User: What chemical problem does this site on sulfur reduction protein DsrE pose for a 90-residue minibinder?

Target: MKVVFHIDELEKWSETGKNVKNLIKASPETTIVVSVNGIAITGYLDSANAEFLNLKEVVFHACANAMRANHVSESSLPEQVIVVPAGVLDLVELQSQGYAYIKP

Starting binder: SQLDRLYDQLQRLERRAERLEQRAEASERDPAANERNAGMAELLQAYAERLMGRIDRMRENGDFGEVPKLERNVRRLERKVERLQRLVNQ

Modelled complex:
């Protein structure tokens, strides 16, 4: 099973983190992507999210367009975060590959 | 050239991710983790291919202003491949 969690609201980081951790426990075989755009991109810089961002079972995508709009430099991102050119395109491509879409 | 070096690095990273996918699929130790890790390896292979395609377009268009950004993205891919390798080896 494959899933992408979409975060585009800053206040949704905490809830998404809880949902992802619960999913890892309930379905350890699921491939999990977290794709972030909009103002939520600044959450990559928030130390409150550090534990979530260190989960090795999760692939994190950062929208380059959102980074530019919110002045987030690539050098400031955690090293495991993958930069994608456009967050909307990322979501379309993942869903076309059979990823379930969840926006908490 | 710098683009040639990055392209070669991406090919090596793609092959590493492909081998990790195969190793995860062949392992009998933790079937659930193996399935997840194989899916992650597939994502990293796709990302490497996208970055190689970006290099091809930069060569065709002669637009080399984004080389530093490309280098940073290649390093990020390398770090994620290394993290996946540790998961697969567990």
């Amino acid at each position: 099973m494959k899933v992408v969690f979409h975060i585009d609201e800053l206040e949704k980081w905490s809830e998404t983190g809880k949902n992802v951790k619960n999913l890892i426990k309930a379905s350890p075989e699921t491939t999990i992507v977290v794709s972030v755009n909009g103002i939520a991109i600044t959450g990559y810089l928030d130390s409150a999210n550090a534990e979530f961002l260190n989960l090795k079972e999760v692939v994190f995508h950062a929208c380059a367009n959102a980074m530019r709009a919110n002045h987030v430099s690539e050098s400031s991102l955690p090293e495991q975060v993958i930069v994608v050119p456009a967050g909307v395109l990322d979501l379309v491509e993942l869903q076309s590959q059979g990823y379930a879409y969840i926006k908490p | 050239s710098q683009l040639d070096r990055l392209y070669d690095q991406l090919q090596r990273l793609e092959r590493r991710a492909e081998r990790l996918e195969q190793r995860a699929e062949a392992s009998e130790r933790d079937p659930a983790a193996n399935e997840r890790n194989a899916g992650m390896a597939e994502l990293l292979q796709a990302y490497a291919e996208r970055l190689m395609g970006r290099i091809d377009r930069m060569r065709e268009n002669g637009d080399f202003g984004e080389v530093p950004k490309l280098e940073r993205n290649v390093r990020r891919l390398e770090r994620k491949v290394e993290r996946l390798q540790r998961l697969v080896n567990q």

Expert: The site mixes nonpolar strand residues with charged loops and exposed backbone, so a binder has to cover greasy patches while leaving polar groups with partners. The starting design approaches with its second and third helices. Every structure here is computed, and every binding effect is a prediction rather than a measurement. Substitutions are always in the binder, and each variant is compared with the parent, the best design so far.

User: Evaluate the effect of K69T on affinity.

Expert: K69, in helix 3, rests against target E74, near the like charge of target R68. Predicted affinity increases, and this variant becomes the parent. T69 only grazes target E74, while binder K80 and R83 gain hydrogen bonds to the target. Removing an awkwardly placed lysine may help, though charge alone need not be the reason.

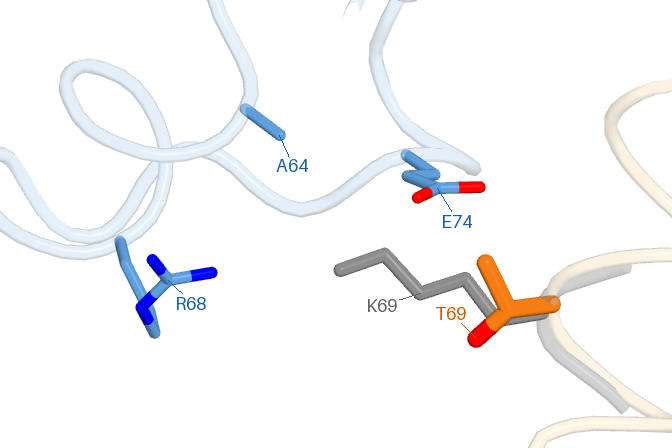
K69T with target A64, R68 and E74, showing the old side chain in gray, the new in orange and target residues in blue. Only one of the repeated predictions is pictured each time, with dashes for its possible hydrogen bonds; the description keeps to bonds found in a majority of the models.

User: Briefly: R54H and binding?

Expert: R54, in helix 2, has no lasting target contact. The substitution greatly impairs predicted binding. H54 makes no steady contact either, yet binder K80 loses its hold on target K56, V58 and V59. Local contacts don't explain this.

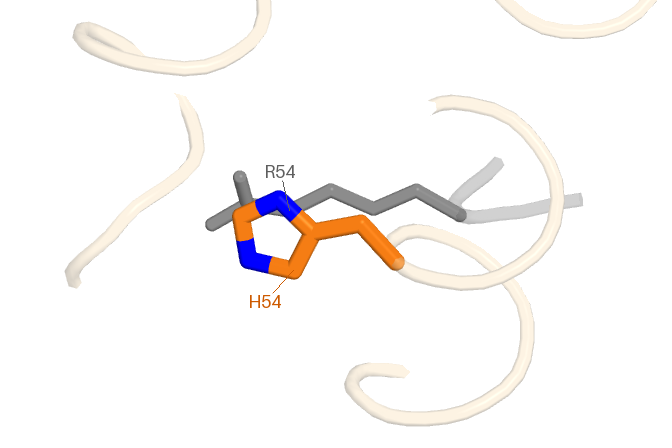
R54H, with no target residue near enough to draw.

User: Explain how M40E/R83T changes binding.

Expert: M40, in helix 2, lies against target E57 and V59; R83, in helix 3, hydrogen-bonds to target N54 and touches Q80. The pair severely erodes modelled binding. E40 keeps only target V59, and T83 has no stable partner. Placing a carboxylate near acidic target E57 and removing arginine's reach could both contribute.

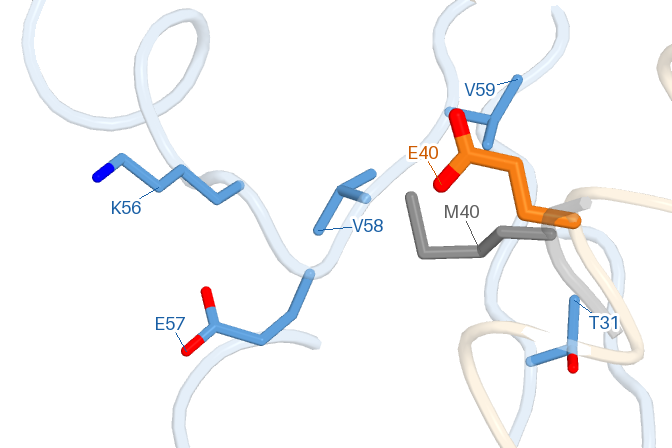
M40E with target T31, K56, E57, V58 and V59.

User: Tell me if A32Y/L87E compromises binding.

Expert: A32, in helix 2, touches target P28 and E29; L87, in helix 3, touches target K56. Yes, predicted binding is badly compromised. Both new residues keep those partners, and E87 adds a salt bridge, but binder R36 loses its backbone hydrogen bonds with target E29 and T31. That loss may outweigh the new charge pair.

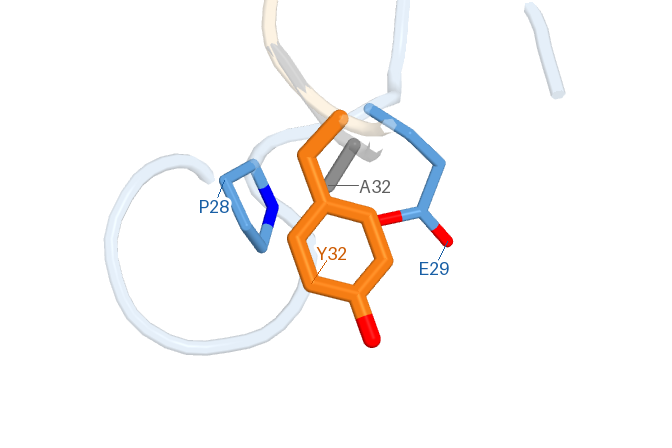
A32Y with target P28 and E29.

User: In which direction does R36E push binding?

Expert: R36, in helix 2, makes those backbone hydrogen bonds and lies along target E29, T30 and E57. Predicted binding goes sharply downward, and no reliable bound arrangement emerges. A negative side chain between two target glutamates is probably repelled.

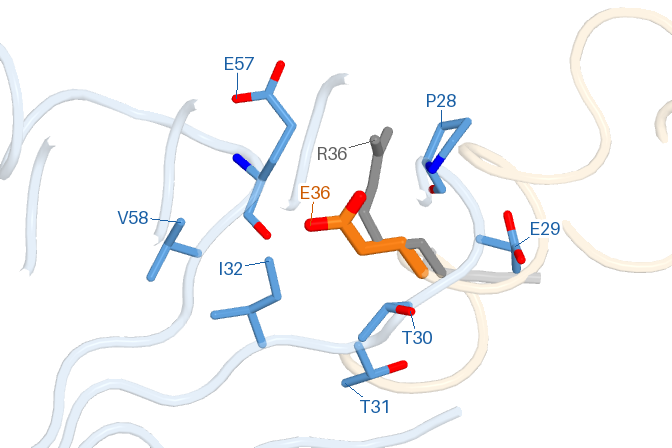
R36E laid onto the parent's pose, with target residues including E29, T30, T31 and E57.

User: Is it correct to say that A32K/R79V outperforms the parent?

Expert: A32 touches target P28 and E29, while R79, in helix 3, forms a salt bridge with target E79. Correct; it is predicted to bind better, and both substitutions carry forward. K32 keeps alanine's partners, and V79 sits against target E79 and Q80. Compact packing may serve better than an exposed salt bridge, but this pair alone cannot assign credit.

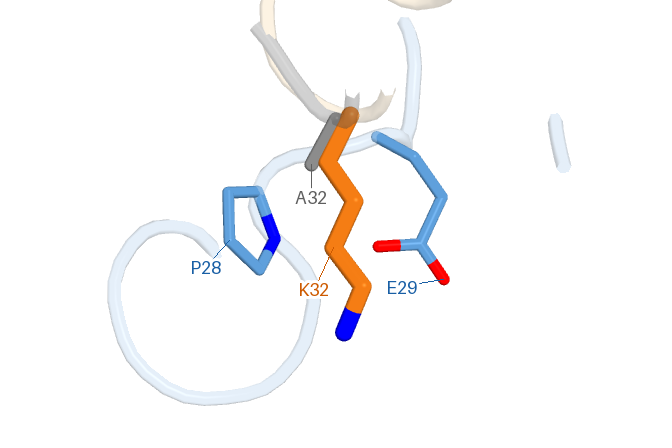
A32K with target P28 and E29.

User: Evaluate the effect of N73Q on affinity.

Expert: N73, in helix 3, only brushes target E74 and V83. There is no discernible effect on predicted affinity, so the parent stays. The longer Q73 reaches both and hydrogen-bonds to target E74, perhaps merely replacing bonds to water.

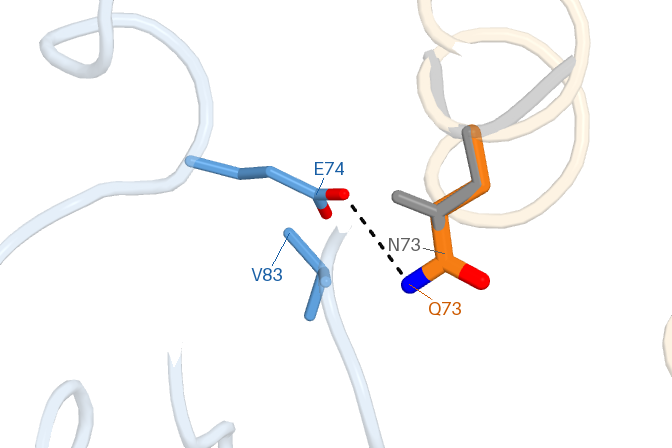
N73Q with target E74 and V83.

User: Briefly: Y47I/V79Y and binding?

Expert: Y47, in helix 2, covers target I82 and V83 and hydrogen-bonds to the latter's backbone; V79 touches target E79 and Q80. The pair impairs predicted binding. Y79 keeps valine's partners, but I47 retains only target I82, and binder L43 loses target Y99. Losing tyrosine's hydroxyl at 47 is a plausible cost, though added bulk at 79 could also matter.

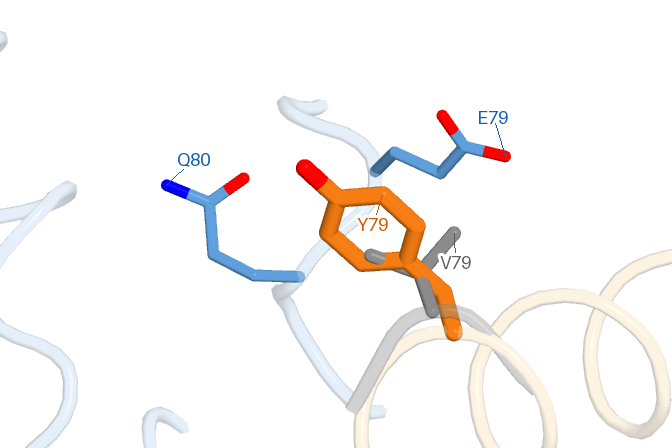
V79Y with target E79 and Q80.

User: Explain how E35F/R36Y changes binding.

Expert: E35, in helix 2, hydrogen-bonds to the backbone of target M1 and touches E29; R36 holds target E29 through T31. Modelled binding erodes drastically. The binder adopts a different pose, with Y36 against target P85 and L89, and F35 without a steady partner. The aromatic pair apparently cannot sustain the original polar network.

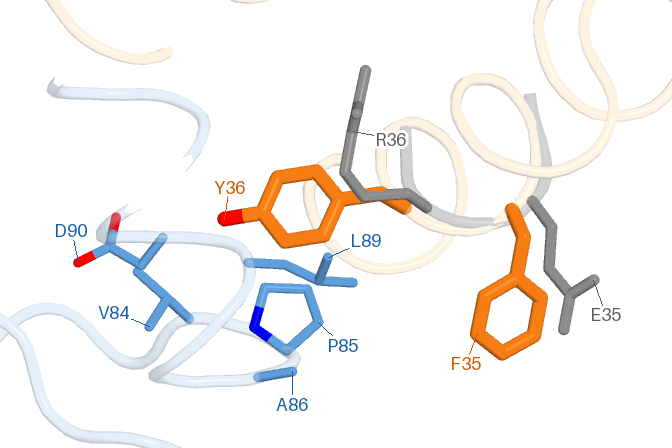
E35F/R36Y with the parent laid onto the new pose, beside target V84, P85, A86, L89 and D90.

User: Tell me if L43F/R50E compromises binding.

Expert: Both sit in helix 2, where L43 nestles against target V33, V59 and Y99, and R50 forms a salt bridge with target E93. Yes, predicted binding suffers severely, and the binder has no dependable placement. Phenylalanine may crowd the nonpolar patch, glutamate may repel target E93, or both.

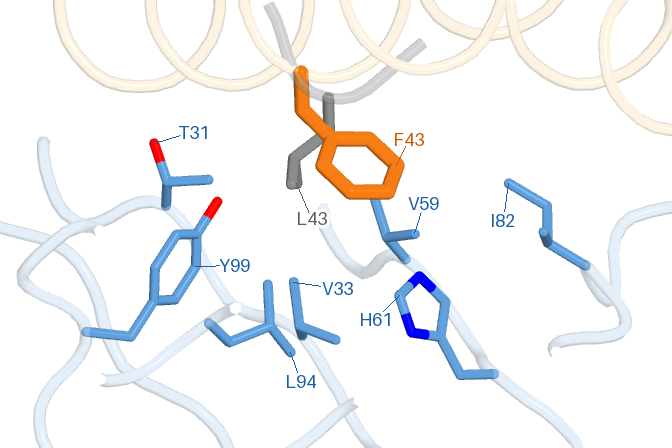
L43F with target residues including V33, V59 and Y99.

User: In which direction does T69S push binding?

Expert: T69 makes only glancing contact with target E74. Predicted binding stays put, and threonine remains. S69 hydrogen-bonds to target E74, but as with N73Q, a bond to that glutamate seems to add little.

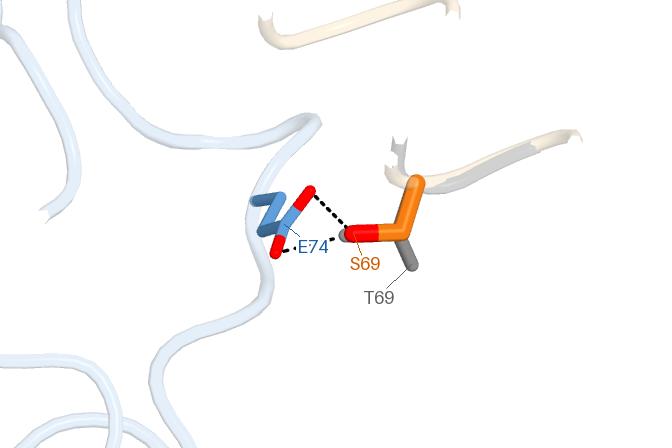
T69S with target E74.

User: Is it correct that K32A outperforms the parent?

Expert: K32 lies against target P28 and E29. Incorrect; predicted performance is on par, and the parent keeps lysine. Alanine touches the same residues. This reversion suggests that R79V supplies the gain in A32K/R79V.

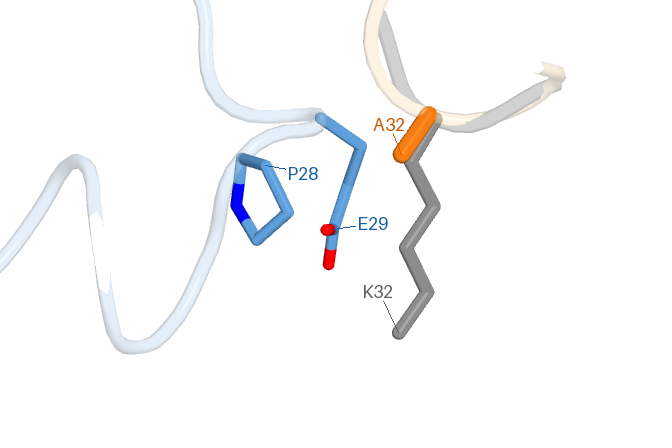
K32A with target P28 and E29.

User: Evaluate the effect of R76F/L87E on affinity.

Expert: R76, in helix 3, hydrogen-bonds to the target backbone at E74, P78 and V81; L87 touches target K56 and E57. Predicted affinity decreases steeply, leaving no trustworthy pose. Phenylalanine cannot donate arginine's hydrogen bonds, a likely cost, although L87E appears in another much poorer variant and may share responsibility.

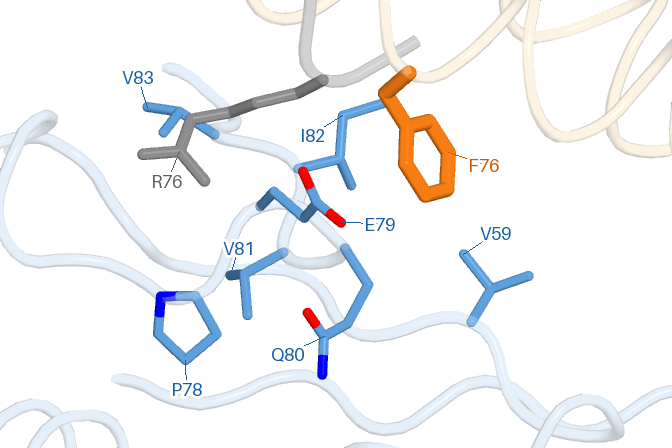
R76F with target residues including P78, E79, Q80 and V81.

User: Briefly: K32A/T69R and binding?

Expert: K32 touches target P28 and E29, and T69 skims target E74. Essentially no effect is predicted, so the parent stands. A32 keeps the same partners, while R69 forms a salt bridge with target E74. Positive charge thus seems tolerable at 69, so simple repulsion cannot fully explain K69T.

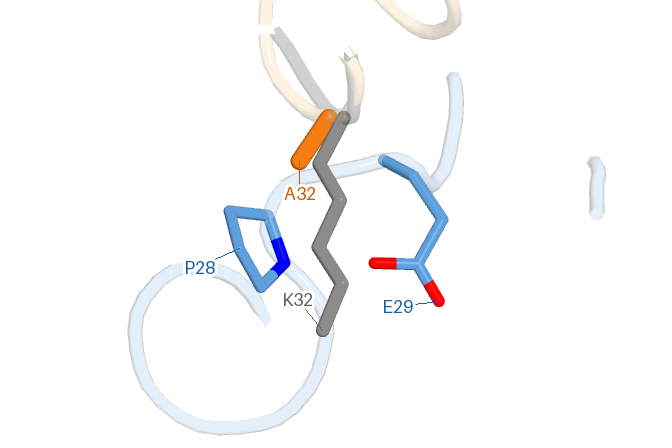
K32A with target P28 and E29.

User: Explain how T69H/R76E changes binding.

Expert: T69 grazes target E74, while R76 bonds to the target backbone at E74, P78 and V81. The pair heavily erodes predicted binding. H69 remains marginal, E76 only brushes target E79, and binder Y47 loses its bond to target V83. The likelier cause is R76E, since a carboxylate cannot donate hydrogen bonds to backbone carbonyls, but neither substitution is tested alone.

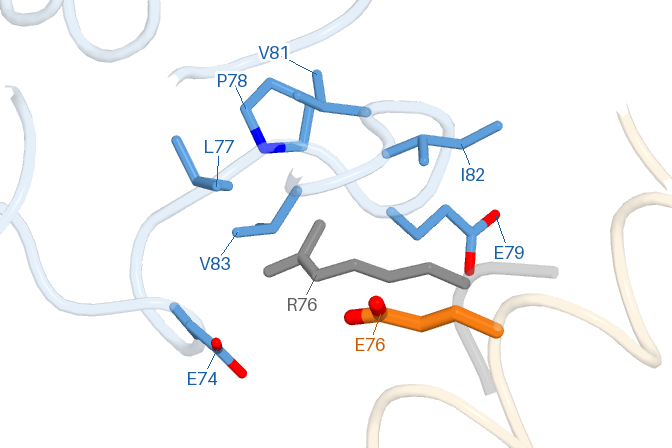
R76E with target residues including E74, P78, E79 and V81.

User: Tell me if M40I/K80N compromises binding.

Expert: M40 touches target E57 and V59; K80, in helix 3, bonds to the target backbone at K56 and V58 and touches V59. It doesn't; it strengthens predicted binding, and both substitutions are kept. I40 retains methionine's partners, while N80 bonds to the backbone of target Q80 and touches I82. Binder R75, R76 and R83 gain contacts with target E79, V83 and L55, respectively. Shorter side chains may let the helices settle more snugly, though their contributions cannot be separated.

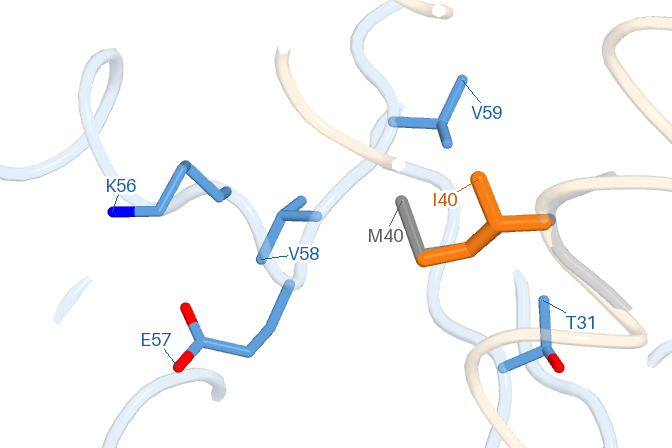
M40I with target T31, K56, E57, V58 and V59.

User: Which design comes out best, and what does this target want?

Expert: The best carries A32K/M40I/K69T/R79V/K80N. It is predicted to bind far better than the start, with a confidently modelled interface.

Final binder: SQLDRLYDQLQRLERRAERLEQRAEASERDPKANERNAGIAELLQAYAERLMGRIDRMRENGDFGEVPTLERNVRRLEVNVERLQRLVNQ

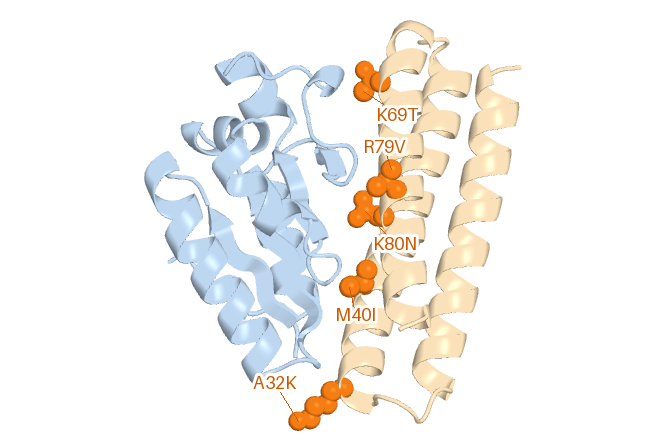
The final complex, with the target pale blue, the binder pale orange and side chains that differ from the start as orange spheres.

The predictions favor a nonpolar center flanked by hydrogen bonds to the target's backbone. On binder helix 2, that means arginine at 36 beside target E29 and E57, aliphatic residues such as I40 and L43 over target V59, tyrosine at 47 reaching target V83, and R50 opposite target E93. On helix 3, they favor arginine at 76 as a donor to the target backbone, compact valine at 79, asparagine at 80 alongside I40, and retention of R83 and L87. Many of these preferences rest on paired substitutions, so they are less certain individually.

Binder position 32 accepts alanine or lysine, and 69 accepts threonine, serine or arginine, while extra bonds to target E74 bring no evident gain. The predictions argue against glutamate at binder 36 and, more tentatively, against acids at 40, 50, 76 or 87 and aromatics at 32, 36, 43 or 76. They also favor keeping binder R54, even though it makes no steady contact with the target.